# Shaping an antibody interface against a NIL domain-containing protein

The starting design is an antibody Fv, a pair of heavy and light variable domains, modelled against a helical surface of a NIL domain-containing protein.

Target sequence: MEKGMKLKVRKELDGRQQSNIIKLKGSLISKGYTEIIHILDQDDEFHINSFDIEMGTAGEVQEFITAFIAREQLEDSISIFK

Starting design: VH: QVQLQESGPGLVKPSETLSLTCTVSGFSVSDYELHWVRQAPGKGLEWLGVIDPSGVTKYNTPFTSRLTISVDTSKNQFSLKLSSVTAADTAVYYCARADAFVIDHWGQGTLVTVSS VL: EIVLTQSPDFQSVTPKEKVTITCRASQSVLSYLHWYQQKPDQSPKLLIKHASKLASGIPSRFSGSGSGTDFTLTINSLEAEDAATYYCQQSFKRPETFGQGTKLEIK

Folding the sequences together gives this model.
């Protein structure tokens, strides 16, 4: 059983933010949490990054994303979208 | 297999720069977070800082003005320099590797004494 | 900075007893809390990662539990070689921090 997850990502990013968001998304794939991340235009300020995860790993994935954002101080540039 | 080994002078004079090298085997310094942690005699573990695979460093707050962590990929080594040392910097210094946000391997540690 | 407070600081224990060590974080670290064992004159060794996952080669008498702010390391039947100092460490937020340590001695 799969669950859709969405990340809200700011369109304008500095080099540090862009590099770290690329790392986060690459980690989600390399750790096997998801296979592909779709980027959807949302509005003038944000993209939505959408992907599917296994239902049994949803908590682990949410914790990984939350920890990554905190460790790299990305709170102003990316968040989990509900 | 995975091994880390600290090396450098065991005695440093006050006000000088403490310099240590960590030589690693069984992995590449370019693939992992690389940490320095120290332990004053009879005291607990104190995190000093990290360098990540992208070369970005982060230092613990008390050390931001004195600490430099760097990598030499050609020698598969990373290093620590701590400037303006005092007796309070006397400690066993450990290098360490982290994977997936977890320190999983430690060097054996090297005692550095700061003495006038 | 996230402060980790361990309890107790010191414990003298009889072999085969169950030992419980606690670690409390000043703010949530989710499950990014790890436990290390340090024997006298040795470097630290990873015991438990991510609150509850046993590291490779670690005996099953060790276990970890908790999430958020309250964590526990349990040794279910203490052996003599478990005399050591135990540290919790968080990697949720930088600077990474360690608890002050818990020293276990054998009676």

Antibody residues carry the prefix H: or L: for the heavy or light chain, while residues without a prefix belong to the target. Numbering is sequential along each chain.

The light chain lies along a target helix, with L:Leu30, L:Ser31 and L:Tyr32 around Glu63, and L:Phe92 against Thr66, Ala67 and Ala70. Further along, Arg71 forms salt bridges with H:Glu33 and L:Glu96, hydrogen-bonds to the backbone of L:Ser91 and has L:Arg94 nearby. H:Phe101 rests against Phe64 and Arg71, and H:Ser54 hydrogen-bonds to Lys23.

All structures and binding effects here are computed, and confirming them would take experiments. Each round makes one replacement in the parent, meaning the best design so far.

## Round 1: H:Glu33 to His

Does changing H:Glu33 to His favour or disfavour binding?

Prediction: It disfavours binding.

In the parent, this CDR-H1 glutamate pairs with the target's Arg71. Histidine is shorter and usually neutral, so it probably cannot supply the same attraction. The variant has no reliable modelled placement to check this against, and the glutamate stays.

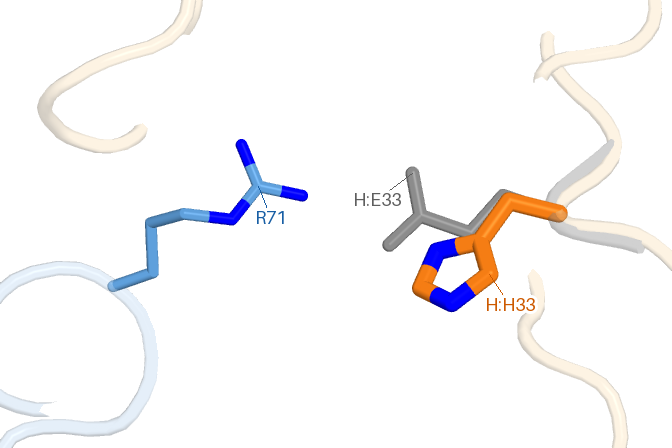
H:Glu33 to His near Arg71, with the variant overlaid on the parent's pose, the old side chain in gray, the new one in orange and the target residue in blue. Throughout, dashed lines are the polar contacts of just the one model drawn; some don't hold up in repeat predictions, and the text doesn't count them.

## Round 2: L:Arg94 to Phe

Is the L:Arg94 to Phe variant a stronger or weaker binder than the parent?

Prediction: Much stronger.

The CDR-L3 arginine holds a positive charge close to the target's Arg71, which is also positive. Phenylalanine lies against Arg71 instead, plausibly turning repulsion into a favourable contact between ring and cation. Elsewhere, H:Lys58 gains a salt bridge to Glu72, H:Asp99 gains one to Lys31, and H:Phe101 reaches Ala67. This variant becomes the parent.

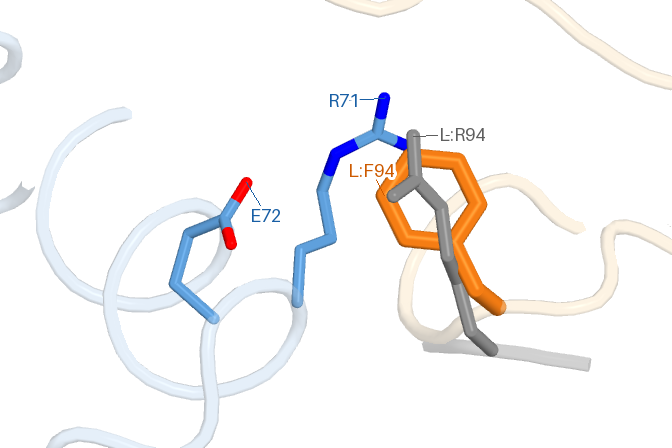
L:Arg94 to Phe, shown with the target's Arg71 and Glu72.

## Round 3: L:Ser91 to Lys

Does changing L:Ser91 to Lys make the antibody less effective at binding?

Prediction: Yes, far less effective.

This CDR-L3 serine holds Arg71 through its backbone. Lysine has the same backbone, so the likely trouble is its long, positive side chain crowding the arginine's surroundings. The variant's own contacts are uncertain, and serine is kept.

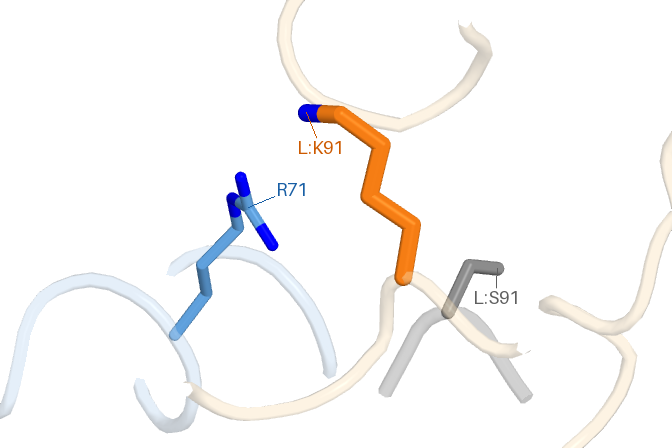
L:Ser91 to Lys beside the target's Arg71.

## Round 4: H:Glu33 to Lys

Will changing H:Glu33 to Lys let the antibody engage the target more strongly?

Prediction: No, far less strongly.

This replacement reverses the charge of a salt-bridge partner of Arg71, and no dependable bound arrangement emerges. Taken with the histidine result, it suggests that the position needs its negative charge. The parent is unchanged.

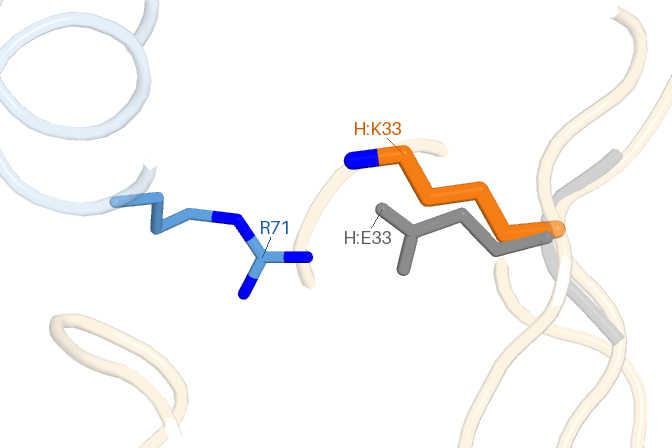
H:Glu33 to Lys near the target's Arg71, overlaid on the parent's pose.

## Round 5: H:Phe101 to Glu

Does changing H:Phe101 to Glu strengthen or weaken the complex?

Prediction: It weakens it greatly.

In the parent, this CDR-H3 ring covers Phe64, Ala67, Phe68 and Arg71. Glutamate could in principle pair with the arginine, but the rest of the patch is nonpolar, and burying a charge there is probably costly. The variant cannot be placed with confidence and is set aside.

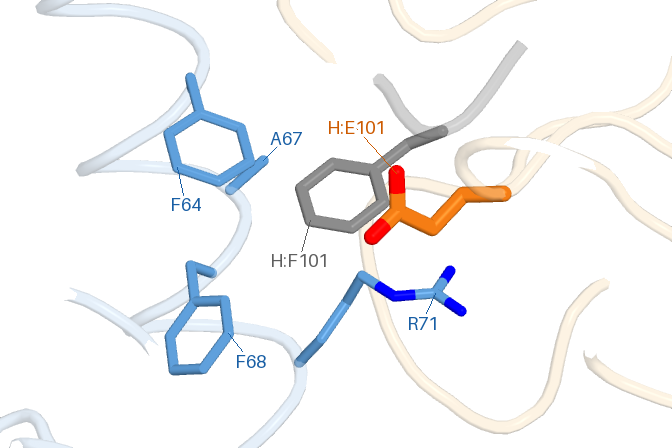
H:Phe101 to Glu among the target's Phe64, Ala67, Phe68 and Arg71.

## Round 6: L:Lys93 to Gly

Is binding favoured or disfavoured by changing L:Lys93 to Gly?

Prediction: It is disfavoured.

The lysine only grazes Ala70 and Arg71, and glycine still brushes Arg71, so the contacts do little to explain the loss. Glycine may loosen CDR-L3 between L:Phe92 and L:Phe94, which both lean on the target. Lysine stays.

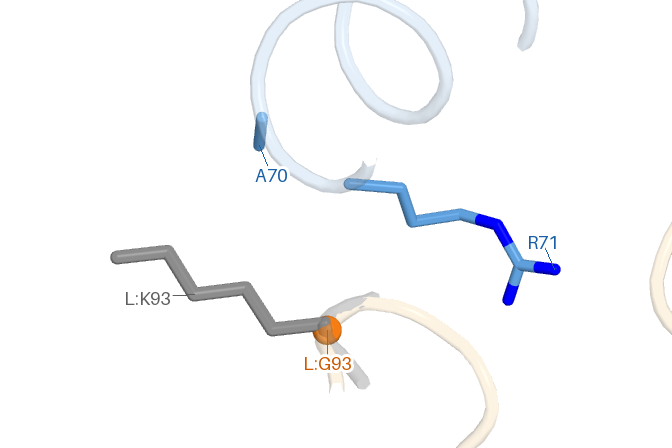
L:Lys93 to Gly, with the target's Ala70 and Arg71.

## Round 7: L:Phe92 to Val

Does the L:Phe92 to Val variant bind more strongly or more weakly than the parent?

Prediction: Neither; the two are about on par.

The CDR-L3 ring spans Thr66, Ala67 and Ala70, whereas valine only skims Ala70 and Arg71. L:Tyr32 moves its hydrogen bond from the backbone of Phe64 to that of Ala67, and L:Ser31 loses one to Glu63. The ring appears less important than its contacts suggest, but with no predicted gain, the parent keeps it.

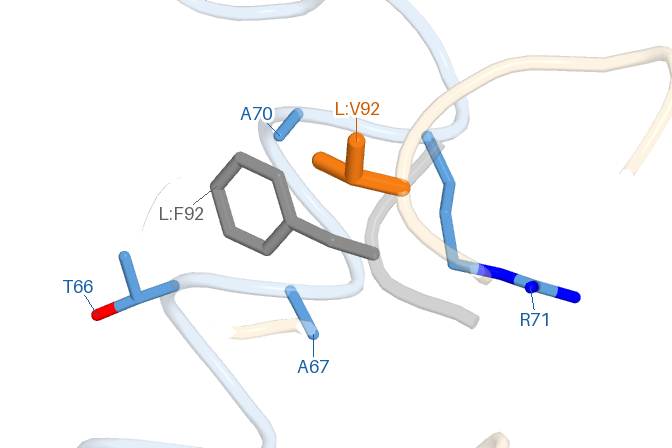
L:Phe92 to Val alongside the target's Thr66, Ala67, Ala70 and Arg71.

## Round 8: H:Phe101 to Asp

Does changing H:Phe101 to Asp leave the antibody a less effective binder?

Prediction: Yes, much less effective.

Like glutamate, aspartate replaces the ring covering Phe64, Ala67, Phe68 and Arg71 with a carboxylate, and again no trustworthy pose results. Acids of both lengths fare badly, which points to a chemical mismatch with this largely hydrophobic patch. Phenylalanine remains.

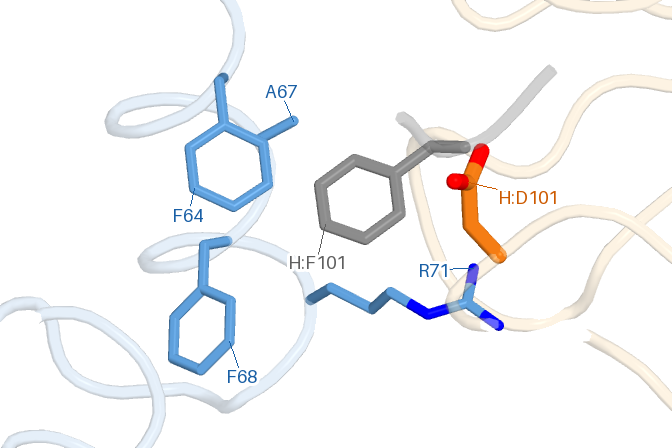
H:Phe101 to Asp, with the target's Phe64, Ala67, Phe68 and Arg71.

## Round 9: H:Asp52 to Thr

Will the antibody hold the target more tightly after changing H:Asp52 to Thr?

Prediction: No, far less tightly.

In the parent, this CDR-H2 aspartate forms a salt bridge with Lys23. Threonine instead sits against Glu72 and hydrogen-bonds to it, and the antibody shifts on the target. H:Lys58 gives up its bridge to Glu72 for contact with Gln73, H:Asp99 loses Lys31, and L:Phe92 leaves Ala70.

A new bridge from L:Lys53 to Glu60 apparently cannot compensate. The aspartate, which is retained, may help anchor the antibody's orientation.

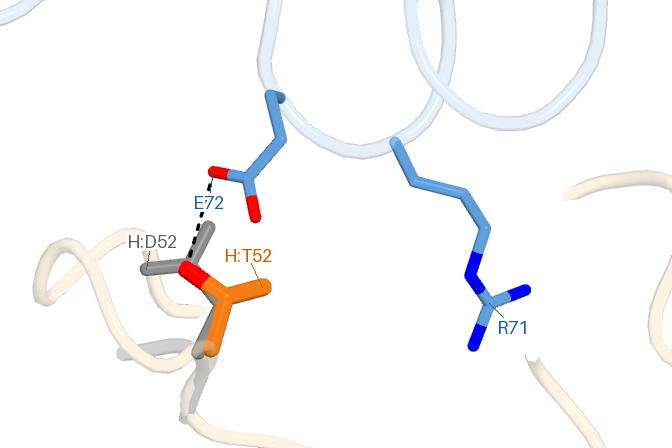
H:Asp52 to Thr near the target's Arg71 and Glu72, with the parent overlaid on the variant's pose.

## Round 10: H:Phe101 to Met

Is the complex strengthened or weakened by changing H:Phe101 to Met?

Prediction: Neither, to any clear degree.

Methionine keeps contact with Phe64, Phe68 and Arg71, though not Ala67. L:Ser31 gains a backbone hydrogen bond to Glu63, while the H:Asp99 bridge to Lys31 and the L:Tyr32 hydrogen bond to Phe64 disappear. Set beside the two acids, this suggests that the position needs hydrophobic bulk, aromatic or otherwise. The parent continues with phenylalanine.

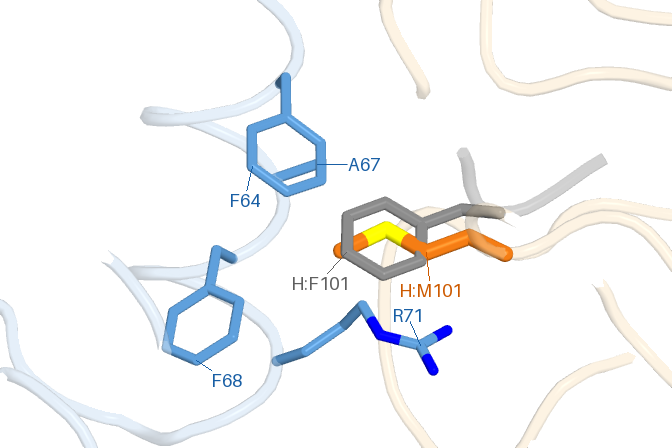
H:Phe101 to Met beside the target's Phe64, Ala67, Phe68 and Arg71.

## Round 11: L:Glu96 to Leu

Does changing L:Glu96 to Leu work for or against binding?

Prediction: Strongly against it.

This CDR-L3 glutamate is the light chain's charged partner for Arg71. Leucine offers neither charge nor side-chain hydrogen bonds, and the variant's placement is unresolved. It seems that H:Glu33 alone cannot satisfy the arginine, and L:Glu96 stays.

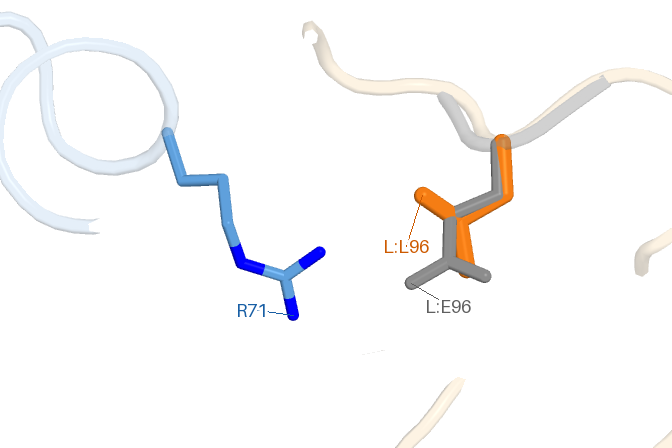
L:Glu96 to Leu near the target's Arg71, overlaid on the parent's pose.

## Round 12: H:Ser54 to Asp

Is the H:Ser54 to Asp variant a stronger or weaker binder than its parent?

Prediction: Far stronger.

In the current parent, this CDR-H2 serine makes only glancing contact with Lys23. Aspartate forms a salt bridge there, joining H:Asp52, and the better charge match probably drives the gain. L:Ser31 also picks up a backbone hydrogen bond to Glu63, although H:Asp99 loses its bridge to Lys31 and L:Tyr32 its hydrogen bond to the Phe64 backbone. This variant is the new parent.

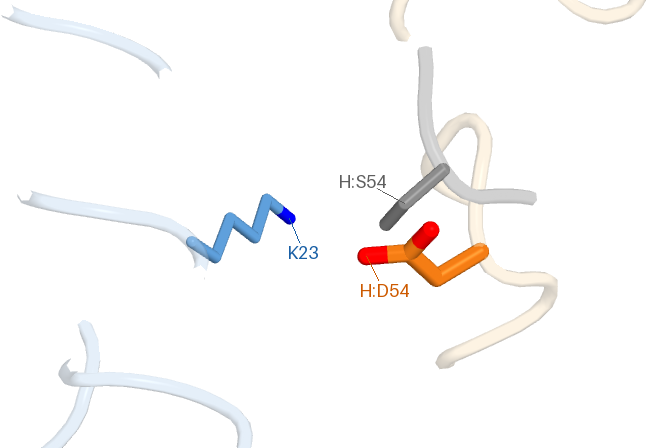
H:Ser54 to Asp beside the target's Lys23.

## Round 13: H:Ala100 to Asp

Does changing H:Ala100 to Asp make binding less effective?

Prediction: No, more effective.

The small CDR-H3 alanine hardly reaches Lys31, whereas aspartate forms a salt bridge with it. That gives the lysine an acidic partner again, which appears to outweigh H:Phe101 losing contact with Phe68. The replacement is carried forward.

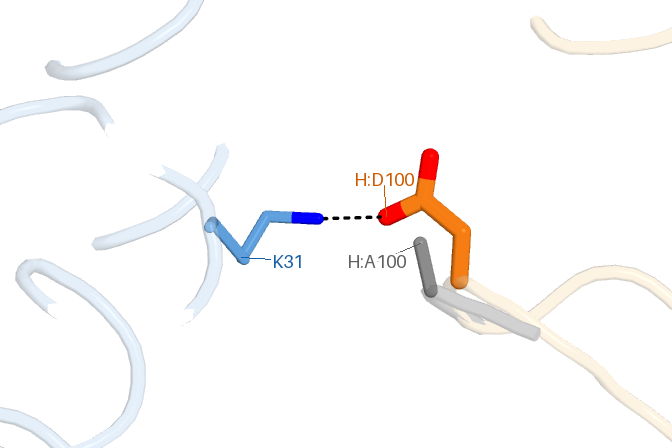
H:Ala100 to Asp, with the target's Lys31.

## Round 14: L:Tyr32 to Met

Will changing L:Tyr32 to Met help the antibody engage the target more strongly?

Prediction: No, it engages much less strongly.

The CDR-L1 tyrosine lies across Glu63, Phe64 and Ala67, and methionine retains only Ala67. New contacts from H:Phe101 to Ala67 and Phe68, and from L:Lys93 to Ala70, do not rescue the variant. A broad, rigid ring probably covers this stretch of helix better than a flexible chain. Tyrosine is kept.

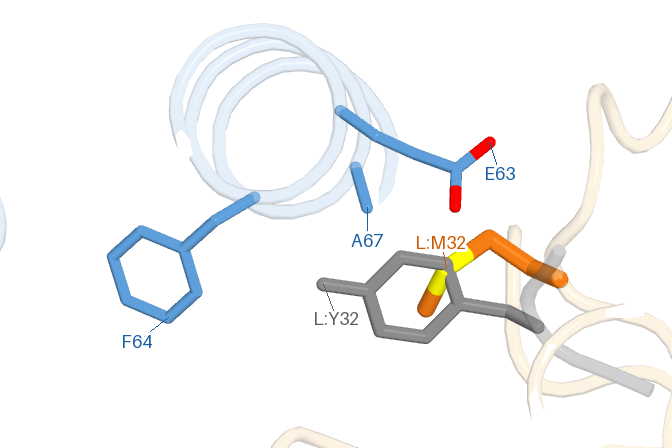
L:Tyr32 to Met alongside the target's Glu63, Phe64 and Ala67.

## Round 15: L:Leu30 to Thr

Does changing L:Leu30 to Thr strengthen or weaken the complex?

Prediction: It leaves it about as strong.

This CDR-L1 leucine touches Glu63 and Thr66. The smaller, more polar threonine keeps only Glu63, suggesting that the contact with Thr66 contributes little. The parent stands.

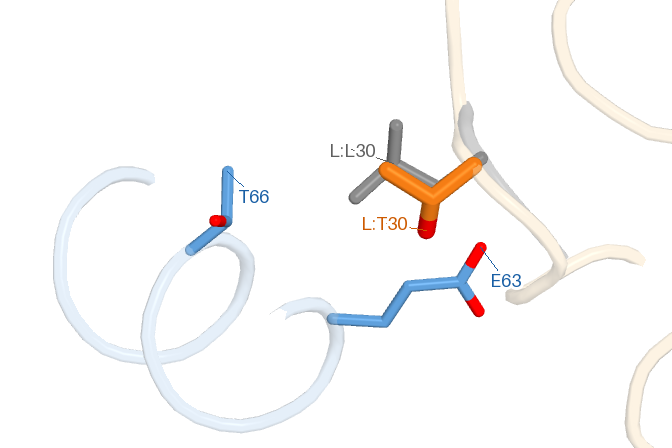
L:Leu30 to Thr near the target's Glu63 and Thr66.

## Round 16: H:Asp100 to Trp

Does changing H:Asp100 to Trp favour or disfavour binding?

Prediction: It does neither appreciably.

Tryptophan gives up the salt bridge to Lys31 but spreads over Ser27, Ser30, Lys31 and Phe64. The wider surface contact plausibly makes up for the lost charge pair, so very different side chains can serve here. Aspartate stays in the parent.

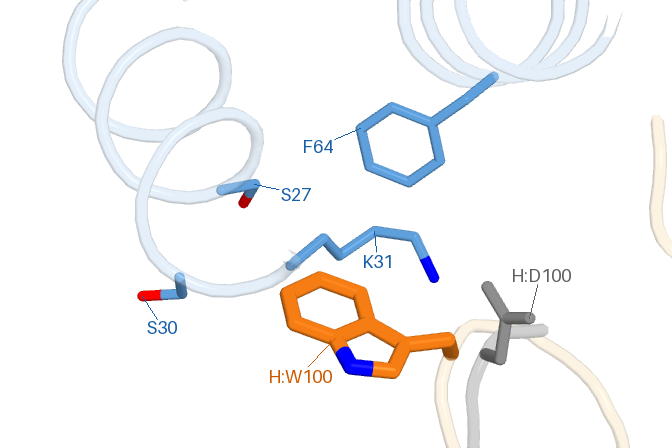
H:Asp100 to Trp among the target's Ser27, Ser30, Lys31 and Phe64.

## The resulting design

The best design is the round 13 variant, which combines L:Arg94 to Phe, H:Ser54 to Asp and H:Ala100 to Asp. It is predicted to bind far better than the start, and its interface is modelled with confidence.

Final design: VH: QVQLQESGPGLVKPSETLSLTCTVSGFSVSDYELHWVRQAPGKGLEWLGVIDPDGVTKYNTPFTSRLTISVDTSKNQFSLKLSSVTAADTAVYYCARADDFVIDHWGQGTLVTVSS VL: EIVLTQSPDFQSVTPKEKVTITCRASQSVLSYLHWYQQKPDQSPKLLIKHASKLASGIPSRFSGSGSGTDFTLTINSLEAEDAATYYCQQSFKFPETFGQGTKLEIK

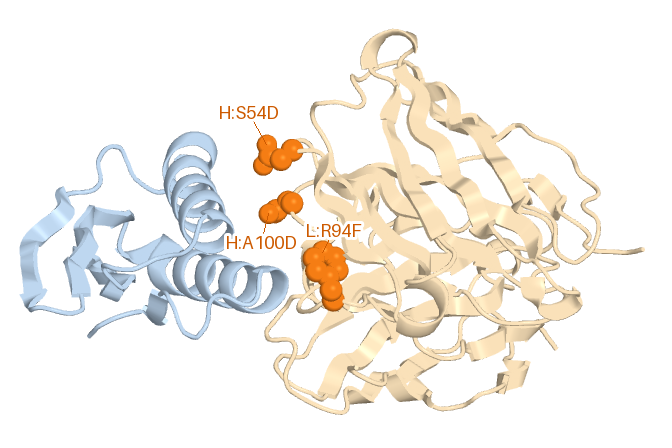
The whole final complex, with the target in pale blue, the antibody in pale orange and the side chains that differ from the start as orange spheres.

## What this target wants from a binder

The predictions centre on the target's Arg71. They favour glutamates at H:33 and L:96 to pair with it, phenylalanine at L:94 to lie against it, and a small serine at L:91, where the backbone makes the hydrogen bond. They also favour acids facing the target's lysines: aspartates at H:52 and H:54 for Lys23, and at H:100 for Lys31, where tryptophan does about as well.

On the helix face around Phe64 and Ala67, the computed preference is for a sizeable hydrophobic side chain at H:101, either phenylalanine or methionine, and for tyrosine over methionine at L:32. L:30 and L:92 tolerate the smaller residues tried.

The choices to avoid, by these predictions, are positive charge pointing at Arg71, removal of the acids that hold Arg71 and Lys23, an acid at H:101, and glycine at L:93.